How can an antibody grip a helix on which greasy leucines and tyrosines lie among charged side chains? It has to cover the nonpolar surface while leaving polar groups with partners or access to water. That is the problem posed by this site on a YlxR domain-containing protein from Bacillota. All structures and outcomes here are computed, not measured, and real binding may differ.

Target: MKKRKIPMRKCVGCQEMMPKKSLLRVVITPDDETHIDTTGKKSGRGSYVCYDEECLNKAMKNKGLEKSLKAKINKEMYETIDYSIKRYNLLNKGNNEI

Starting antibody Fv: VH: QVQLVQSGAEVKKPGSSVKVSCKASGGTSNNYSISWVRQAPGQGLEWMGWIFPILNLTNYAQKFQGRVIITADESSNTAYMELNSLKSEDTAVYYCAKPLDYDSDSRKYDFNIILAIWGQGTMVTVSS VL: DIVLTQTPLSLPVSLGDQASISCRSSQSLVNSDGNTYLHWYLQKPGQSPKLLIYKVSNRFSGVPDRFSGSGSGTDFTLKISRVEAEDLGVYFCSQSINGTYATFGAGTKLELK

The predicted pose of the binder on its target:
């Protein structure tokens, strides 16, 4: 029986492998700018974190995004990531569990 | 400071659609939602919905669900509100607004719907 | 949806009067984060609404200190200690307790006698 492979990526916070679509992608583009990219359209090196505030906290503490992207992540980008996680959870709270 | 500049007034026939634009200017980041609020002549304010452009997340008031489509173009810092199947009771001024951002004095983590900056409004008239 | 009831709907005043506007919510506006998400806007004739007070009692930037907000849970009040001509217009309360949607009261028109 053939099964389609679901693309998996590691969350840099909790270190768990998760479906790519379930993760927030942060990309560094060739012009050295960092962006959130949920479409996969932006070219560049990507790193992933769960839509989970604890995973973001872990990633900040261990510098997981910086290590994965090989770049510094400024305060404004971290605030944008935090805001995005909160907004996502506000709309999807309780719905996305089992 | 951030300014929200909206597209010009529109006159529409019943059954048609309207699409109003809202452009943010003044060195703004895209890390906030844009809400749409309307006001019929002589009436109160009616929240229609919001978009968070970075994640393309939307939420609509129940009354407008199925008729309103809110979109954003991140590259131009512009949000759009499209209202379909127009009726005469849709005659109103349509506002876009952005929420209060981080406030170091009273709250640090409020990303809630507290509408601090408003566009100038767009009059949409629906007449037969 | 959460319903906000404003009273009065029309408030005639003389300049220099104290004014008081009530907003009552159909349910508590206290969020689990400890904040209360009740806000006040002023719309002057021919203008867009402007934020006055957020989270019950916090004055927005540039709002004179003659405006004050108070209340708890479901019952809220906006006070103007001495009404000036520039304060005339329609006052709306608004709630955003859930952060996913907002609703408005019907408005209170502050006008000269």
């Amino acid at each position: 029986m053939k099964k389609r492979k679901i693309p998996m990526r590691k969350c840099v916070g909790c270190q768990e492998m998760m479906p790519k679509k379930s993760l927030l992608r942060v990309v560094i583009t060739p012009d050295d700018e960092t962006h959130i990219d949920t479409t996969g359209k932006k070219s560049g090196r990507g790193s992933y974190v769960c839509y989970d505030e604890e995973c973001l906290n872990k990633a900040m503490k261990n510098k997981g995004l910086e290590k994965s992207l090989k770049a510094k992540i400024n305060k404004e980008m971290y605030e944008t990531i935090d805001y995005s996680i909160k907004r996502y959870n506000l709309l999807n709270k309780g719905n996305n569990e089992i | 400071q951030v300014q929200l500049v909206q597209s010009g007034a529109e006159v529409k026939k019943p059954g048609s659609s309207v699409k109003v634009s809202c452009k943010a200017s003044g060195g703004t980041s895209n890390n906030y939602s844009i809400s749409w609020v309307r006001q019929a002549p002589g009436q109160g304010l009616e929240w229609m919905g919001w978009i968070f452009p970075i994640l393309n997340l939307t939420n609509y008031a129940q009354k407008f669900q199925g008729r309103v489509i809110i979109t954003a173009d991140e590259s131009s810092n512009t949000a759009y509100m499209e209202l379909n199947s127009l009726k005469s009771e849709d005659t109103a001024v349509y506002y876009c607004a952005k929420p209060l951002d981080y406030d170091s004095d009273s709250r640090k983590y409020d990303f809630n719907i507290i509408l601090a900056i408003w566009g100038q409004g767009t009059m949409v008239t629906v007449s037969s | 949806d959460i319903v906000l009831t404003q009273t009065p709907l029309s408030l005639p005043v003389s300049l220099g009067d104290q004014a008081s506007i009530s907003c009552r919510s159909s349910q508590s506006l206290v969020n689990s984060d400890g904040n209360t998400y009740l806000h006040w806007y002023l719309q002057k004739p021919g203008q867009s609404p402007k934020l006055l007070i957020y989270k019950v009692s916090n004055r927005f930037s540039g709002v004179p200190d003659r405006f004050s907000g108070s209340g708890s849970g479901t019952d809220f009040t906006l006070k103007i200690s001495r009404v000036e001509a520039e304060d005339l217009g329609v006052y709306f309360c608004s709630q955003s307790i859930n952060g996913t949607y907002a609703t408005f009261g019907a408005g209170t028109k502050l006008e000269l006698k």

Numbering is sequential along each chain. Binder residues are marked VH or VL, and unmarked residues belong to the target. Each mutant is made from and compared with the template, the best design so far.

What happens when the starting design receives VH Ser33Thr in CDR-H1 and VH Pro99Leu in CDR-H3?

Result: The predicted effect is large and positive. VH Ser33 only grazes Tyr83 and Arg87, whereas threonine hydrogen-bonds to Tyr83, perhaps because its methyl group orients the hydroxyl. VH Leu99 brushes Arg87 where proline has no lasting contact, and VH Tyr109 gains packing and a hydrogen bond with Glu79. Either substitution could be responsible, and both enter the template.

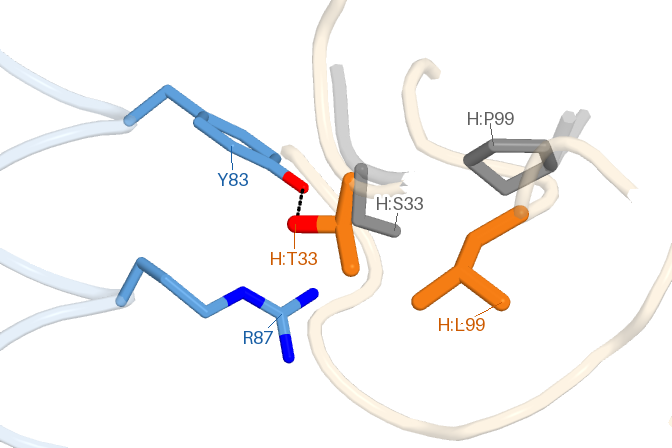
VH Ser33Thr and VH Pro99Leu beside Tyr83 and Arg87, with old side chains gray, new ones orange and target residues blue. Only one of the repeated predictions is pictured each time, with dashes for its possible hydrogen bonds; some don't hold up in repeat predictions, and the text doesn't count them.

What follows from VH Phe52Met and VH Asn59Ala, both in CDR-H2?

Result: The modelled interaction gets much weaker. In the template, VH Phe52 lies against Tyr83, Ser84 and Arg87, and VH Asn59 against Leu91. A flexible chain and a methyl group may cover these surfaces poorly, but the mutant cannot be placed reliably, so its contacts are unknown.

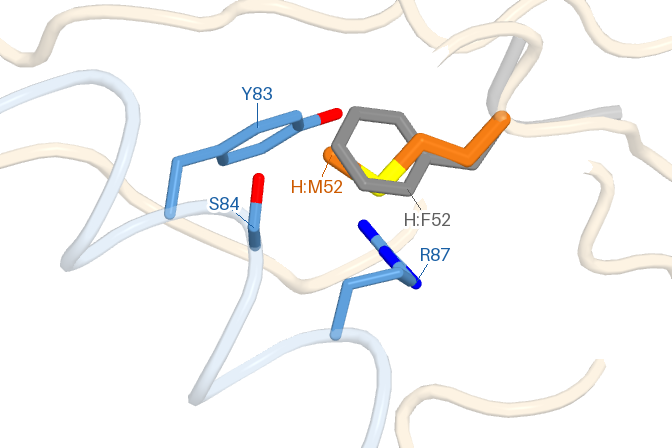
VH Phe52Met with target Tyr83, Ser84 and Arg87.

How does the template respond to VH Tyr32Gly with VL Asn31Glu?

Result: This mutant is expected to be a weaker binder. VH Tyr32 hydrogen-bonds to Thr80 and rests on Tyr83, and glycine does neither. VL Glu31 just reaches Lys93, where asparagine has no stable contact, but this glancing approach of opposite charges apparently cannot compensate.

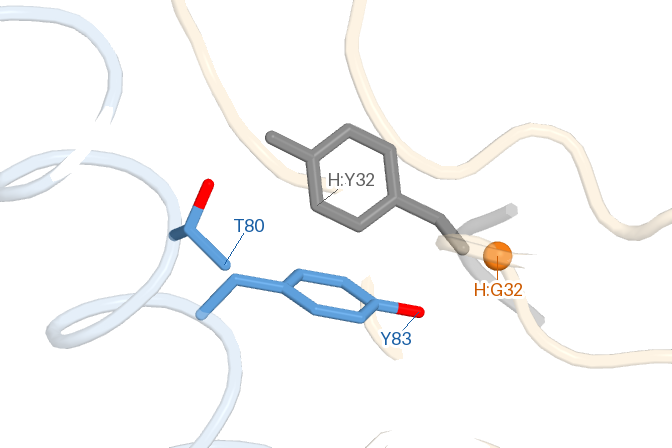
VH Tyr32Gly near target Thr80 and Tyr83.

What if two rings become more polar, through VH Phe52His and VH Phe111Tyr?

Result: The pair is predicted to diminish binding greatly. VH His52 keeps Tyr83 and Arg87 and exchanges packing on Ser84 for a hydrogen bond. VH Tyr111 gains a hydrogen bond to Asp82 but leaves Leu90, while VH Tyr109 loses its bond to Glu79. Polar groups must shed water to enter an interface, and the new bonds may not repay that cost.

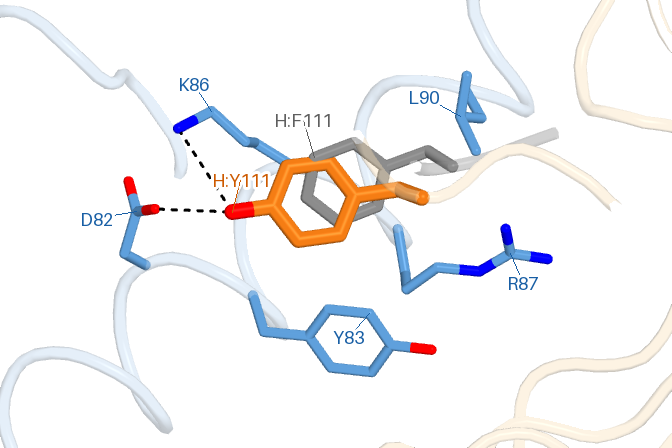
VH Phe111Tyr among target Asp82, Tyr83, Lys86, Arg87 and Leu90.

What do VH Leu55Tyr and VH Asn59Phe do together?

Result: Their predicted effect is strongly negative. VH Leu55 normally nestles against Thr38 and Ser84, and VH Asn59 against Leu91. The rings may be too bulky for these places, although the mutant has no dependable modelled arrangement in which to check this.

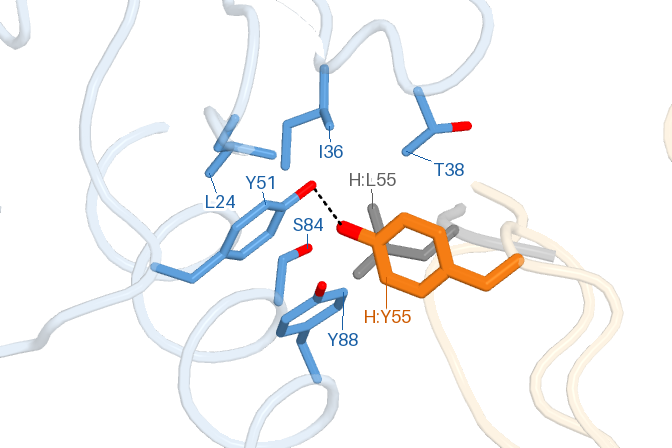
VH Leu55Tyr with surrounding target residues, including Thr38, Ser84 and Tyr88.

How does a mutant with VL Asn31Ser and VL Gly99Asn fare?

Result: It is expected to be a much weaker binder. VL position 31 has no persistent target contact with either side chain. VL Gly99 skims Arg87 and Leu90, and asparagine settles onto Leu90. These contacts do not explain the loss.

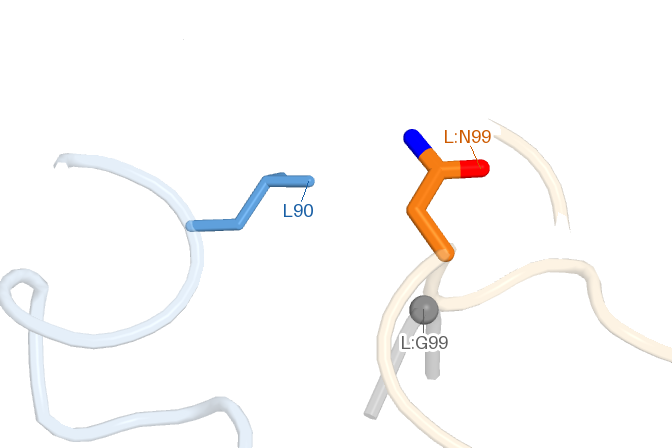
VL Gly99Asn beside target Leu90.

What comes of making CDR-H1 more hydrophobic with VH Asn30Leu and VH Thr33Ile?

Result: Predicted binding falls sharply. VH position 30 stays clear of steady contact. VH Ile33 leans on Arg87 but lacks the hydroxyl that bonds threonine to Tyr83. The contact of VH Leu57 with Arg87 and the bond from VH Tyr109 to Glu79 also disappear. The missing hydroxyl is a plausible cause, though it is not tested alone.

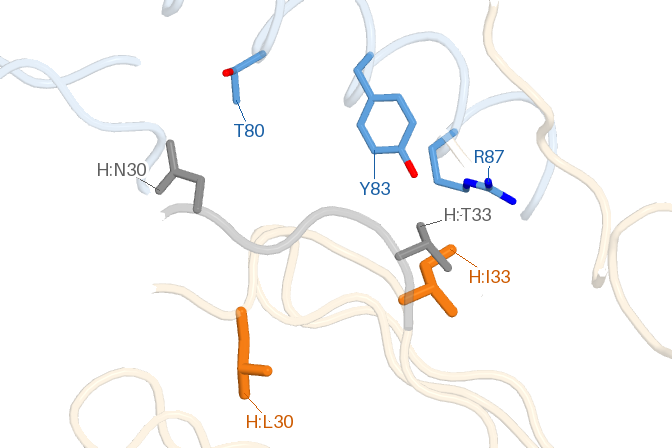
VH Thr33Ile and VH Asn30Leu with target Thr80, Tyr83 and Arg87.

What is the effect of VH Trp50Phe with VH Asp101Pro?

Result: The modelled interaction gets weaker. VH Trp50 spans Arg87 and Leu91, whereas the smaller phenylalanine reaches only Leu91. Proline gives up the light touch of VH Asp101 on Tyr83. At Glu79, VH Tyr102 gains packing and VH Tyr109 loses its hydrogen bond. Less cover for Arg87 may contribute, since arginine's flat guanidinium group pairs well with aromatic rings.

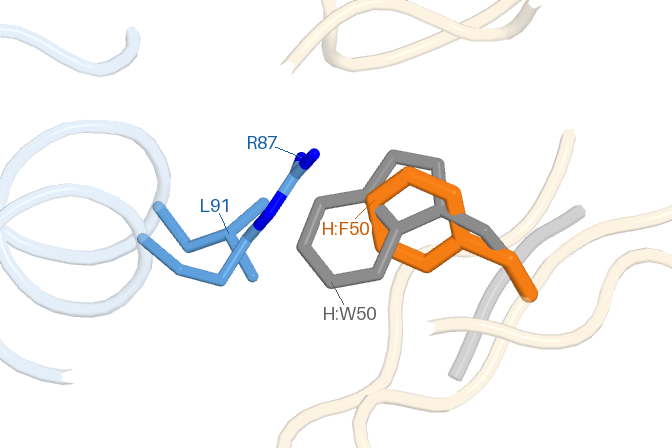
VH Trp50Phe next to target Arg87 and Leu91.

Where do VH Tyr109Arg and VL Asn98Val lead?

Result: Predicted binding is essentially unchanged, and the template is kept. The binder shifts on the target, with VH Arg109 lying against Lys86 in place of tyrosine's packing and hydrogen bond with Glu79. VL Asn98 rests on target Ile98, while valine merely brushes Leu90. The Glu79 bond therefore seems dispensable, at least in this orientation.

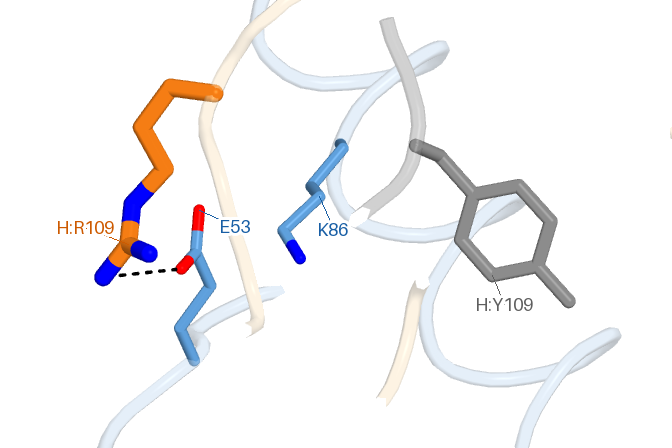
VH Tyr109Arg near target Glu53 and Lys86, with the old binder overlaid on the new pose.

What happens when VH Phe111Leu in CDR-H3 accompanies VL Gly99Phe in CDR-L3?

Result: The combination is predicted to boost binding. VH Leu111 retains Tyr83, Lys86 and the backbone hydrogen bond to Arg87, and packs against Arg87 instead of Leu90. VL Phe99 covers Leu90, which glycine hardly reaches, and also meets target Ile98. The two may complement each other, with the VL ring taking over the nonpolar patch. Both join the template.

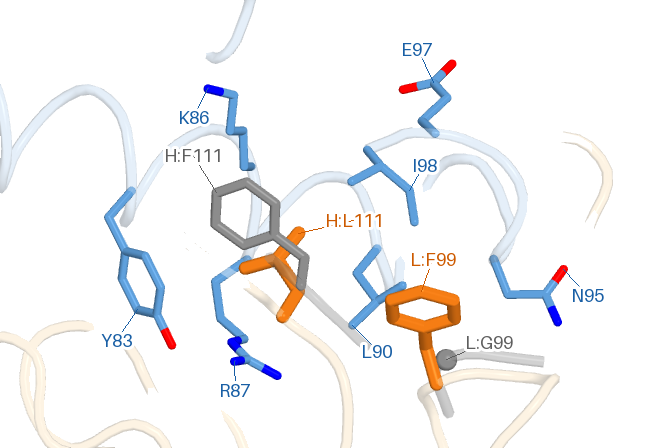
VH Phe111Leu and VL Gly99Phe with target residues including Tyr83, Lys86, Arg87, Leu90 and Ile98.

How does CDR-H2 take VH Leu55Met and VH Leu57Trp?

Result: The modelled interaction becomes far weaker. Methionine keeps Thr38 and Ser84 but loses Tyr88. Tryptophan holds leucine's partners, Arg87, Tyr88 and Leu91, and adds Ser84. However, VH Asn59 comes off Leu91 and VL Phe99 off Ile98, so the large ring may make its contacts at the expense of the surrounding fit.

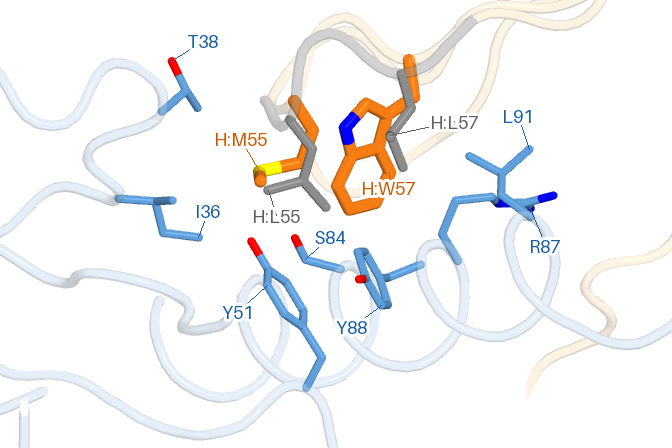
VH Leu55Met and VH Leu57Trp with target residues including Thr38, Ser84, Arg87, Tyr88 and Leu91.

What if VH Asp110Met removes one negative charge and VL Asn31Asp adds another?

Result: The predicted effect is negative. VH position 110 grazes Tyr83 and Arg87 before and after, and VL position 31 still has no steady partner. Elsewhere VH Asp101 gains Tyr83, VH Leu111 gains Leu90, and VL Phe99 loses Ile98. No clear cause emerges from these contacts.

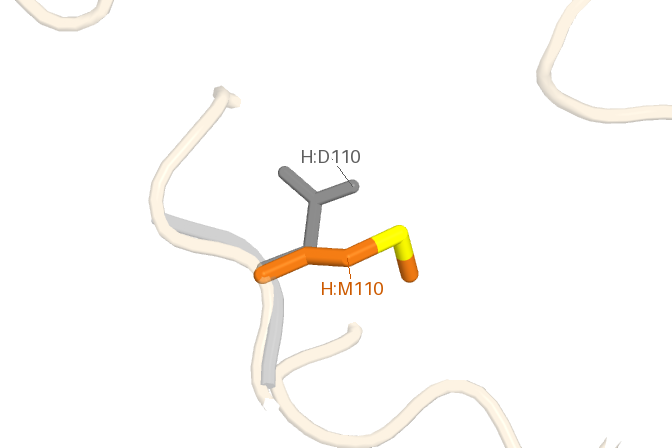
VH Asp110Met, with no target residue close enough to draw.

What follows from shortening two side chains with VH Leu55Val and VH Leu57Val?

Result: A weaker binder is expected. VH Val55 keeps Thr38 but loses Ser84 and Tyr88, and VH Val57 keeps Leu91 but loses Arg87 and Tyr88. Valine seems too short to cover this surface. VH Arg107 also comes near Lys75, a potentially repulsive pairing.

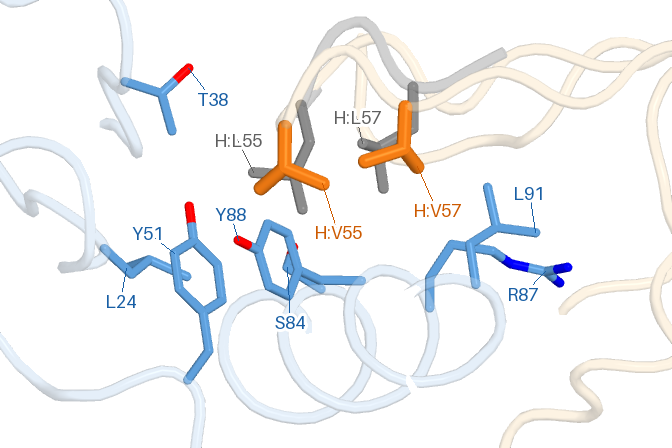
VH Leu55Val and VH Leu57Val facing target residues including Thr38, Ser84, Arg87, Tyr88 and Leu91.

How does VH Leu57Trp behave alongside VL Thr100Phe?

Result: Together they are predicted to diminish binding severely. VL Phe100 extends threonine's contact with Leu90 to Leu91 and Gly94. VH Trp57 retains Tyr88 and Leu91 but drops Arg87, and again VH Asn59 leaves Leu91 and VL Phe99 leaves Ile98. Both mutants carrying this tryptophan fare badly, which suggests it is too large, although neither isolates it.

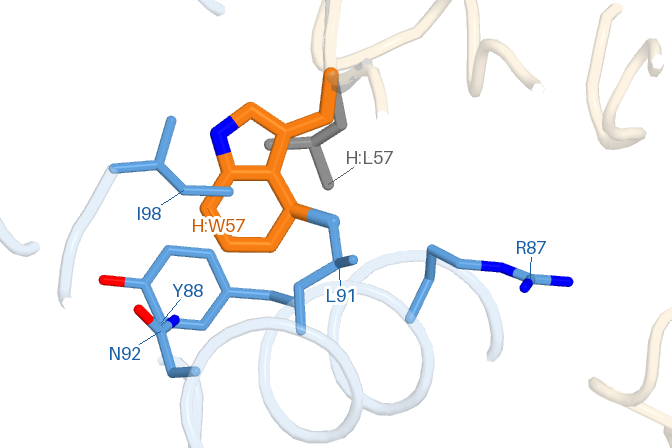
VH Leu57Trp with target Arg87, Tyr88, Leu91, Asn92 and Ile98.

What do VH Asn30Lys and VH Asn31Val bring to CDR-H1?

Result: The modelled interaction gets stronger. VH Lys30 trades a faint contact with Thr80 for one with Glu76, and VH Val31 gives up asparagine's packing on Thr80 and Tyr83. Neighbouring VH Tyr32 now lies against both and hydrogen-bonds to Thr80, while VH Leu111 loses Tyr83 and VL Phe99 loses Ile98. The gain may come from a resettled loop, with some attraction between lysine and glutamate. Both substitutions are carried forward.

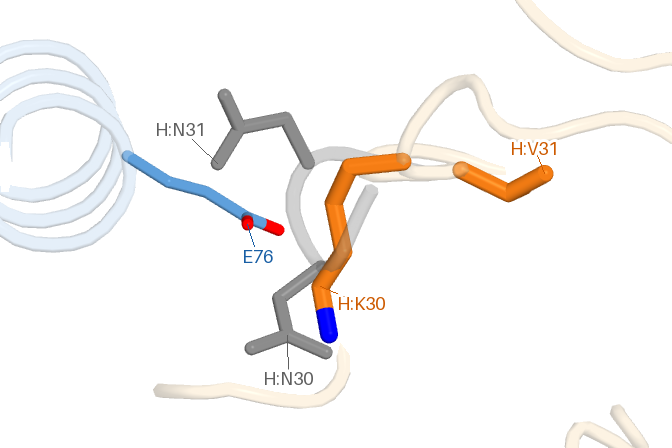
VH Asn31Val and VH Asn30Lys near target Glu76, with the old binder overlaid on the new pose.

What happens with the beta-branched substitutions VH Leu57Ile and VH Leu99Val?

Result: This mutant is expected to bind more weakly. VH Ile57 keeps Arg87 and Leu91 but misses Tyr88, while VH Val99 brushes Arg87 just as leucine does. VH Leu111 also exchanges Leu90 for Tyr83. Because isoleucine and leucine are equal in size, the lost Tyr88 contact suggests that shape matters at VH position 57.

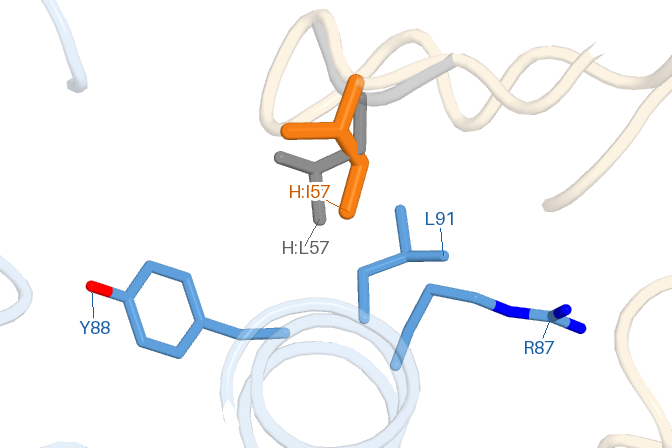
VH Leu57Ile against target Arg87, Tyr88 and Leu91.

What is the outcome of VH Leu57Val with VH Asn59Ser?

Result: Their predicted effect is negative. Valine again retains Leu91 while losing Arg87 and Tyr88, and serine scarcely reaches Leu91, on which VH Asn59 rests. The shorter side chains probably leave this face of the helix less well covered.

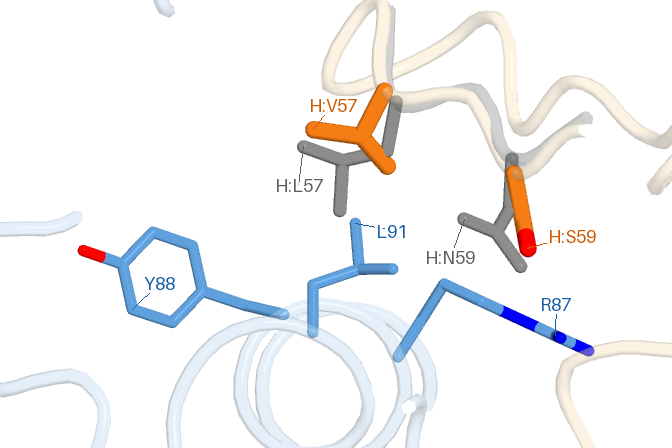
VH Leu57Val and VH Asn59Ser with target Arg87, Tyr88 and Leu91.

The best design carries VH Asn30Lys, VH Asn31Val, VH Ser33Thr, VH Pro99Leu, VH Phe111Leu and VL Gly99Phe. Its interface is modelled with confidence, and it is expected to be a much stronger binder than the starting design.

Best design: VH: QVQLVQSGAEVKKPGSSVKVSCKASGGTSKVYTISWVRQAPGQGLEWMGWIFPILNLTNYAQKFQGRVIITADESSNTAYMELNSLKSEDTAVYYCAKLLDYDSDSRKYDLNIILAIWGQGTMVTVSS VL: DIVLTQTPLSLPVSLGDQASISCRSSQSLVNSDGNTYLHWYLQKPGQSPKLLIYKVSNRFSGVPDRFSGSGSGTDFTLKISRVEAEDLGVYFCSQSINFTYATFGAGTKLELK

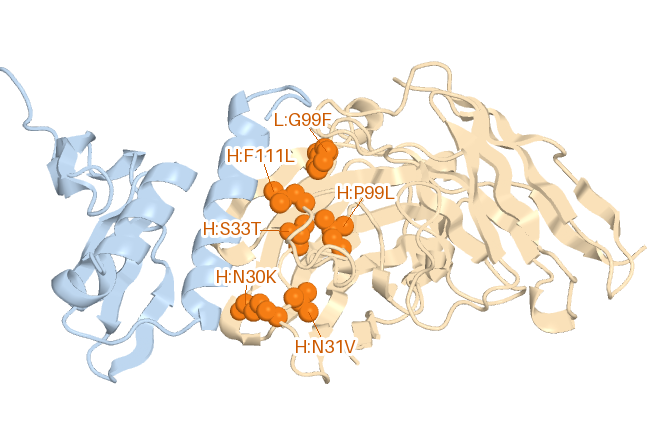
The whole complex, with the target pale blue, the binder pale orange and side chains that differ from the start as orange spheres.

The predictions favor a close-fitting, largely nonpolar cover over Tyr83, Arg87, Tyr88, Leu90 and Leu91. Aromatic VH Trp50 and VH Phe52 lie against Arg87, leucines at VH 55 and 57 reach Tyr88, and VH Asn59 rests on Leu91. Leucine at VH 111 and phenylalanine at VL 99 share Leu90, with the former also making a backbone hydrogen bond to Arg87.

Around this cover they favor well-placed polar groups: VH Tyr32 bonding to Thr80, VH Thr33 bonding to Tyr83, and VH Asp101, which in the best design bonds to Tyr83 and forms a salt bridge with Arg87. The link from VH Tyr109 to Glu79 appears more negotiable.

Since substitutions come in pairs, each positional preference is an inference. With that caution, the predictions argue against shrinking the rings at VH 32 and 50, replacing VH Phe52 with a flexible or polar residue, removing the hydroxyl at VH 33, or putting shorter, bulkier or differently branched side chains at VH 55, 57 and 59. An added hydrogen bond or extra contact does not by itself bring stronger predicted binding.